Our target is ENF51_00280, a protein of the UPF0147 family, and the sequence here may be just one domain of it.

Target sequence: MRKVVEKVVKLLEEVINDRTVPRNIREAVRRAKECLMEEGKDLAVRADEAIQILEEVSSDLNLPIYTRTQIWNAISMLEEAQNI

The site is mostly helical, running from I65 to E80, with E14, E55 and the loop residues D18, T20 and P64 alongside. Our binder is an antibody Fv with a heavy chain (HC) and a light chain (LC), each numbered sequentially. Residues without a chain label belong to the target.

Starting design: VH: EVQLQESGPSLVKPSQTLSLTCSVTGDSITSQVRSWIRKFPGNKLEYMGYINYRGITSYHPSLKSRISITRDTSKNQHYLQLSSVTTEDTATYYCANNLGDYWGEGTLVTVSA VL: DIVLTQSPATLSVTPGDSVSLSCRASQSVGKYFHWYQQKSHESPRLLIKYASTRHSGIPSRFSGSGSGTDFTLSINSVETEDFGMYFCQQLYSLPLTFGGGTKLEIK

Every structure, and every gain, loss or tie, is a computational estimate rather than a measurement. Each trial modifies the best design so far, which we call the reference.

## Trial 1

We begin in HC, with Q to G at position 32, V to L at 33 and D to S at 101. HC Q32 grazes N73, HC V33 rests on T69 and W72 while its backbone bonds to N73, and HC D101 has no steady partner.

The variant underperforms badly in silico, with no reliable pose. Leucine may crowd the helix, or glycine may loosen the loop; we cannot separate them.

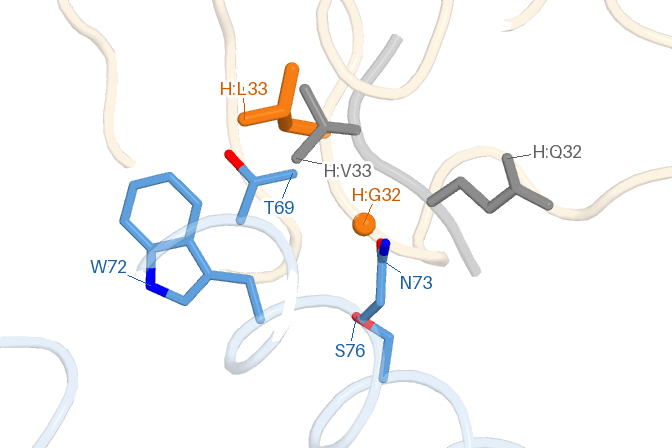
HC V33L and Q32G near T69, W72 and N73, with old side chains gray, new ones orange and target residues blue. Only one of the repeated predictions is pictured each time, with dashes for its possible hydrogen bonds; the text goes by what most predictions agree on, which may be fewer bonds.

## Trial 2

HC takes T to S at position 30, V to G at 33 and Y to D at 53; LC takes S to T at 93. HC T30 bonds through its backbone to S76, HC V33 covers T69 and W72, HC Y53 lies against W72, I75 and S76, and LC S93 brushes I65.

In silico, this underperforms by a wide margin, and its placement is uncertain. Stripping nonpolar surface from around W72 is a plausible cause.

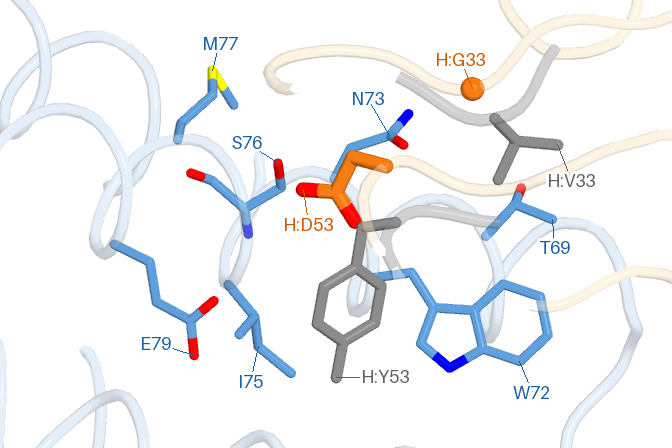
HC Y53D and V33G near T69, W72 and I75, overlaid on the reference pose.

## Trial 3

Now HC gets T to N at position 30, V to F at 33 and N to L at 52, and LC gets L to I at 91. HC T30 bonds to S76, HC V33 and HC N52 flank W72, and LC L91 holds Y66 by packing and a backbone bond.

The combination underperforms heavily in silico. Without a trustworthy pose, we can only suspect crowding around W72.

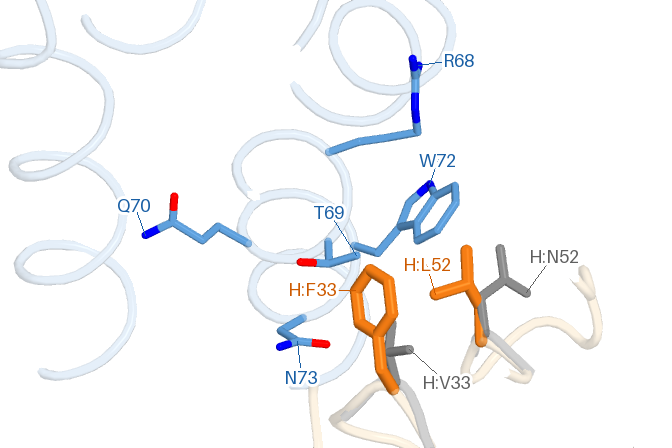
HC V33F and N52L near T69, W72 and N73, overlaid on the reference pose.

## Trial 4

We try L to I at HC position 99 and, in LC, Y to W at 50, L to M at 91 and L to N at 94. These leucines touch T69, Y66 and I65 respectively, while LC Y50 bonds to D18 and leans on Y66.

This underperforms sharply in silico and finds no convincing pose. Several nonpolar contacts are altered together, so the cause stays open.

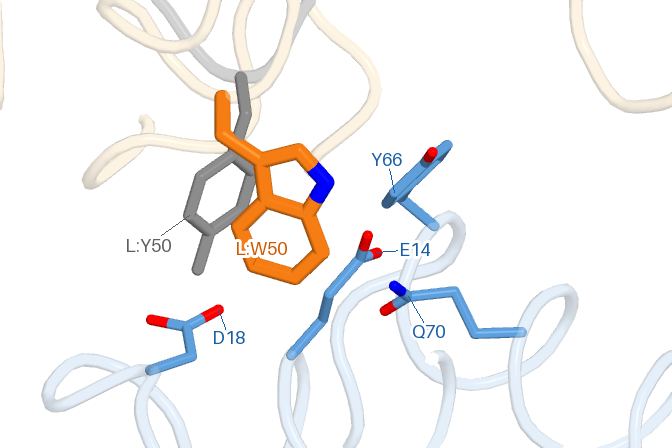
LC Y50W near D18 and Y66.

## Trial 5

Here is a single change, N to F at HC position 52, where the asparagine sits against W72.

On its own, it underperforms severely in silico, leaving no dependable pose. A ring beside a tryptophan sounds attractive, but this space probably fits only a small side chain.

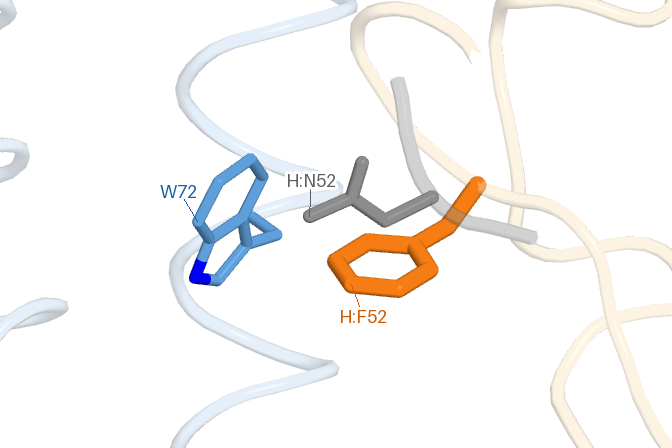
HC N52F beside W72.

## Trial 6

Consider Y to F at LC position 50. The tyrosine hydrogen-bonds to D18 and lies against both D18 and Y66.

Phenylalanine underperforms in silico. It keeps Y66 but loses D18, and a new bond from HC D101 to Y66 does not compensate. The missing hydroxyl suggests that D18 wants a polar partner.

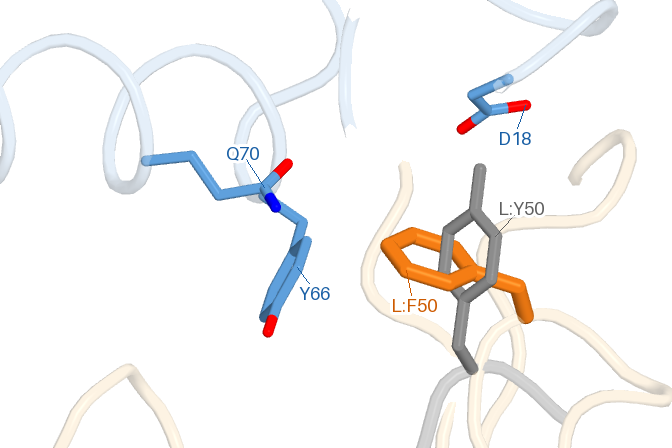
LC Y50F near D18 and Y66.

## Trial 7

Next come R to G at HC position 54, L to I at HC 99 and Y to Q at LC 32. HC R54 forms salt bridges with E55 and E79, and HC L99 touches T69. LC Y32 bonds to D18, T20 and T67 and covers P64 and Y66.

We see it underperform greatly in silico, with no credible pose. Glycine cannot make those salt bridges, which may be part of the reason.

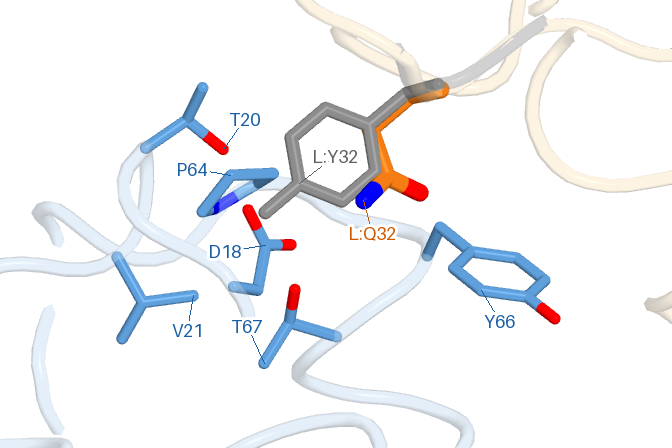
LC Y32Q near D18, T20 and Y66, overlaid on the reference pose.

## Trial 8

We return to the tyrosine touching D18 and Y66, with Y to K at LC position 50.

Lysine outperforms it in silico. It forms a salt bridge with D18 and still lies along Y66. Its hydrocarbon stem apparently stands in for the ring, while its charged tip suits the acid better than a hydroxyl. This becomes our reference.

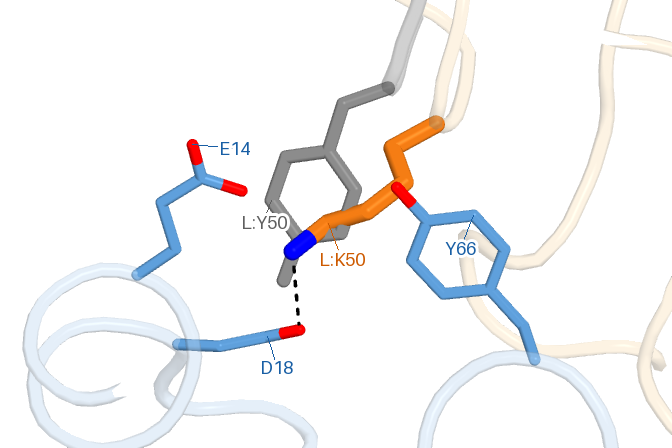
LC Y50K near E14, D18 and Y66.

## Trial 9

Take R to W at HC position 34, K to Y at LC 50 and Y to N at LC 92. HC R34 has no steady target contact, and LC K50 pairs with D18. LC Y92 touches P64 and bonds backbone to backbone with I65.

The set underperforms markedly in silico. LC Y50 trades the salt bridge for a hydrogen bond, and LC N92 only skims P64 and I65. HC W34 makes no steady contact, yet HC T30 loses its bonds to S76 and E80, and HC V33 its bond to N73. Perhaps the tryptophan displaces that loop.

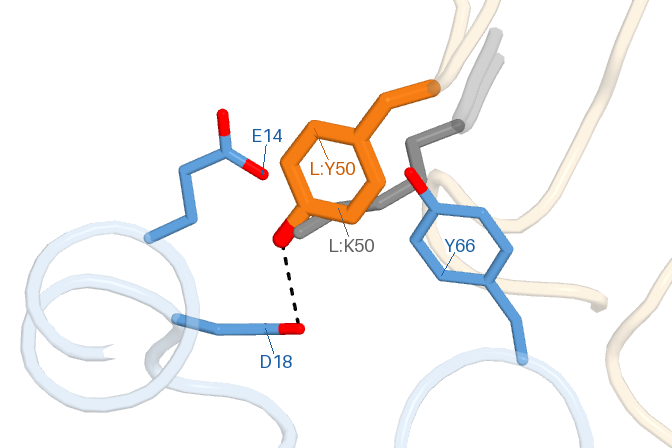
LC K50Y near E14, D18 and Y66.

## Trial 10

All these changes are in HC: V to K at position 33, Y to W at 50, N to M at 52 and Y to W at 53. Every original residue touches W72, with HC Y50 also reaching I65.

In silico the variant underperforms drastically, and no pose is reliable. Each replacement is larger, so overfilling the space around W72 seems likely.

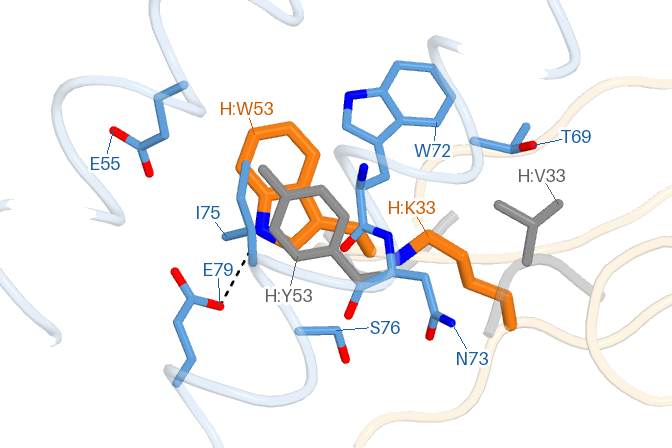
HC Y53W and V33K near T69, W72 and I75.

## Trial 11

Now N to D at HC position 52 puts a charge on this neighbor of W72, with almost the same shape.

Aspartate underperforms in silico. It still touches W72, but HC R54 loses its salt bridges to E55 and E79. The new acid may be drawing that arginine away from the target.

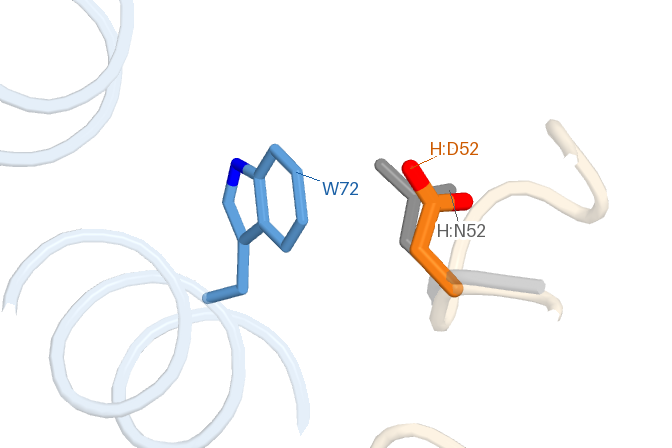
HC N52D beside W72.

## Trial 12

We make Y to F at HC positions 50 and 53, and K to R at LC 50. The tyrosines cover I65, W72, I75 and S76 between them, and the lysine meets D18 and Y66.

The result roughly ties in silico, so the reference stays. Both phenylalanines keep their contacts, suggesting that the rings matter more than the hydroxyls. LC R50 stays on Y66 and pairs with E14 instead of D18.

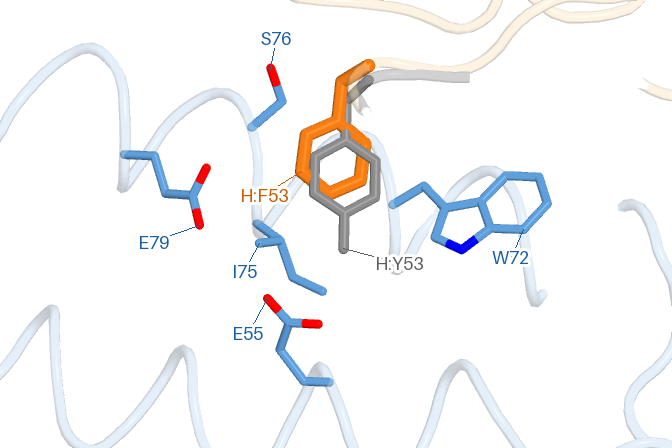
HC Y53F near W72, I75 and S76.

## Trial 13

In LC we try Y to L at position 32, L to F at 91 and Y to V at 92. LC Y32 touches T20, P64 and Y66, while LC L91 and LC Y92 make backbone bonds to Y66 and I65.

This design underperforms by far in silico, with no settled pose. A bulkier or branched side chain might disturb that backbone pairing, though no change is isolated.

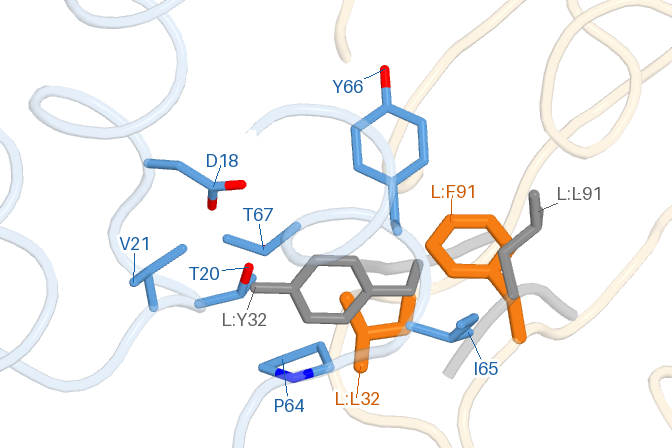
LC Y32L and L91F near P64, I65 and Y66.

## Trial 14

Here we have S to G at HC position 58, Y to D at LC 32 and Y to N at LC 92. HC S58 has no steady partner, LC Y32 bonds to T20, and both tyrosines rest on P64.

Together they outperform the reference in silico, and all are carried forward. LC D32 touches Y66, LC N92 keeps the backbone bond to I65, and HC G58 remains out of contact. LC L96 picks up I65 as HC Y50 lets it go. The contacts don't explain the gain, especially with LC D32 close to the like-charged D18.

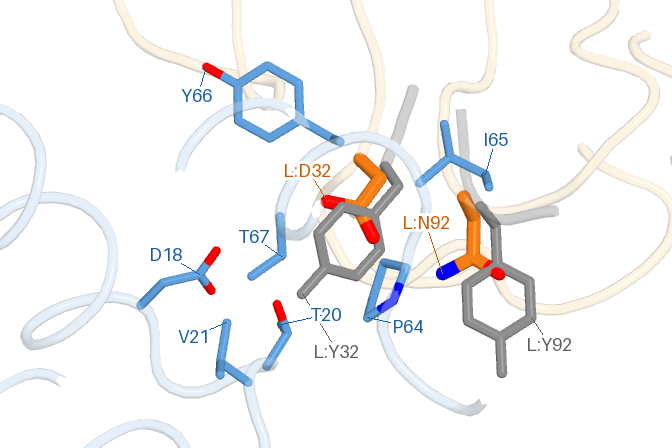
LC Y32D and Y92N near D18, I65 and Y66.

## Trial 15

Phenylalanine goes in throughout: R to F at HC position 54, and L to F at HC 99 and LC 94. The arginine bridges to E55 and E79, and both leucines currently touch I65.

The variant underperforms strongly in silico. HC F54 touches I75 but has no salt bridges, and HC Y53 shifts from W72 and I75 to E79. HC F99 reaches I65 and T69, while LC F94 and LC L96 lose I65. Both charge pairing and fit probably suffer.

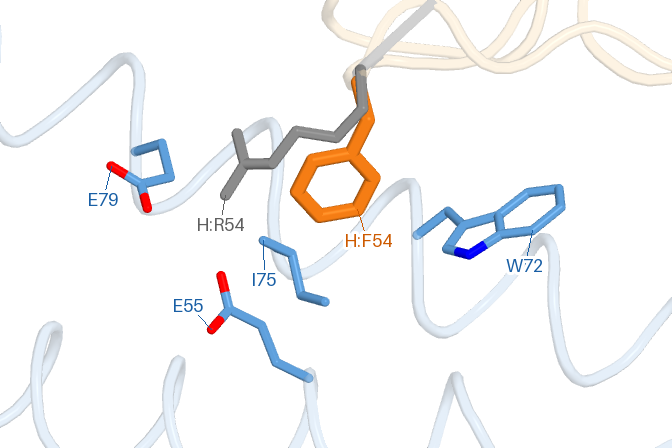
HC R54F near E55, I75 and E79.

## Trial 16

HC receives S to A at position 31, Q to L at 32 and N to L at 98; LC receives K to E at 31. HC S31 skims N73, S76, M77 and E80. HC Q32 grazes N73, HC N98 hydrogen-bonds to it, and LC K31 touches T20.

In silico, this outperforms the reference and replaces it. HC A31 makes a backbone bond to S76, HC L32 settles on N73 and HC L98 on T69, and HC L99 moves from I65 to Y66 and T69. LC E31 keeps T20 but sits near the like-charged D18. Closer nonpolar packing on the helix may explain the gain, though credit belongs to the group.

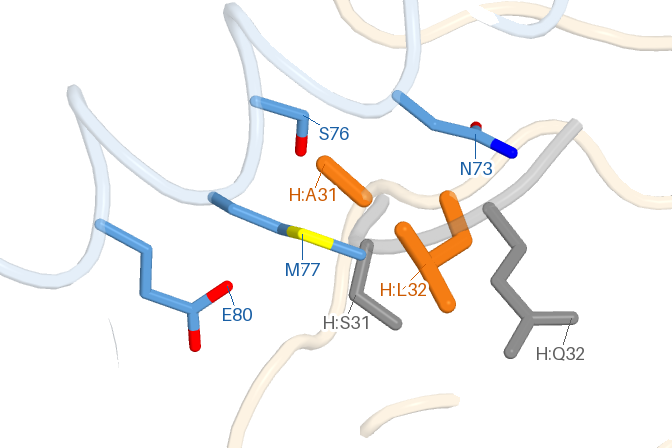
HC S31A and Q32L near N73, S76, M77 and E80.

## Trial 17

We try L to G at HC positions 32 and 98, and K to Y at LC 50. The leucines rest on N73 and T69, and the lysine engages D18 and Y66.

This underperforms steeply in silico and yields no reliable pose. Removing helix packing and a salt bridge together is the likely reason.

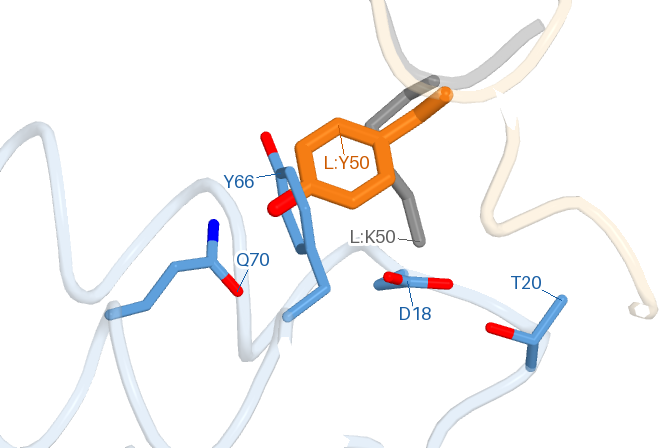
LC K50Y near D18 and Y66, overlaid on the reference pose.

## What this target wants

The best design comes from trial 16 and includes the changes from trials 8 and 14. It far outperforms the start in silico, with a confidently predicted interface.

Final design: VH: EVQLQESGPSLVKPSQTLSLTCSVTGDSITALVRSWIRKFPGNKLEYMGYINYRGITGYHPSLKSRISITRDTSKNQHYLQLSSVTTEDTATYYCANLLGDYWGEGTLVTVSA VL: DIVLTQSPATLSVTPGDSVSLSCRASQSVGEDFHWYQQKSHESPRLLIKKASTRHSGIPSRFSGSGSGTDFTLSINSVETEDFGMYFCQQLNSLPLTFGGGTKLEIK

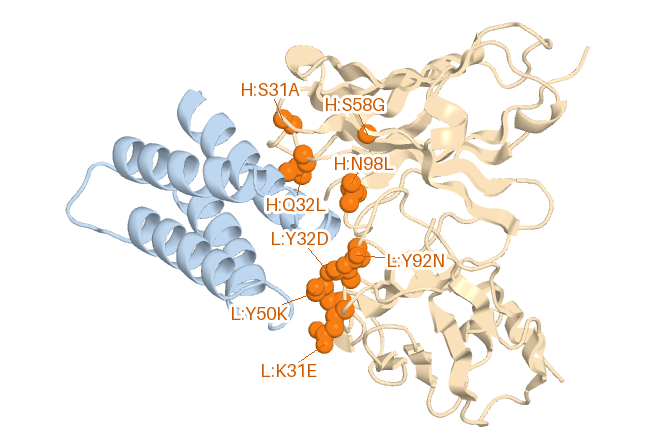
The final complex, with the target pale blue, the binder pale orange and side chains differing from the start as orange spheres.

The predictions favor a snug, largely nonpolar surface over the helix. W72 is held by HC V33, rings at HC 50 and 53, and a small, neutral residue at HC 52. Leucines at HC 32, 98 and 99 cover N73, T69 and Y66, while backbone bonds from HC 30, 31 and 33 reach E80, S76 and N73. LC 91 and 92 pair with the backbone of Y66 and I65, with LC L94 beside I65.

At the acidic edges, the predictions favor positive charge: HC R54 for E55 and E79, and LC K50 for D18, with LC K49 reaching E14. The acids at LC 31 and 32 arrive only in groups, so their own value is unknown.

What the predictions disfavor most clearly is a large ring or an acid at HC 52, and a purely nonpolar ring at LC 50. On the weaker evidence of combined changes, they also argue against resizing HC V33, removing HC R54 or crowding W72.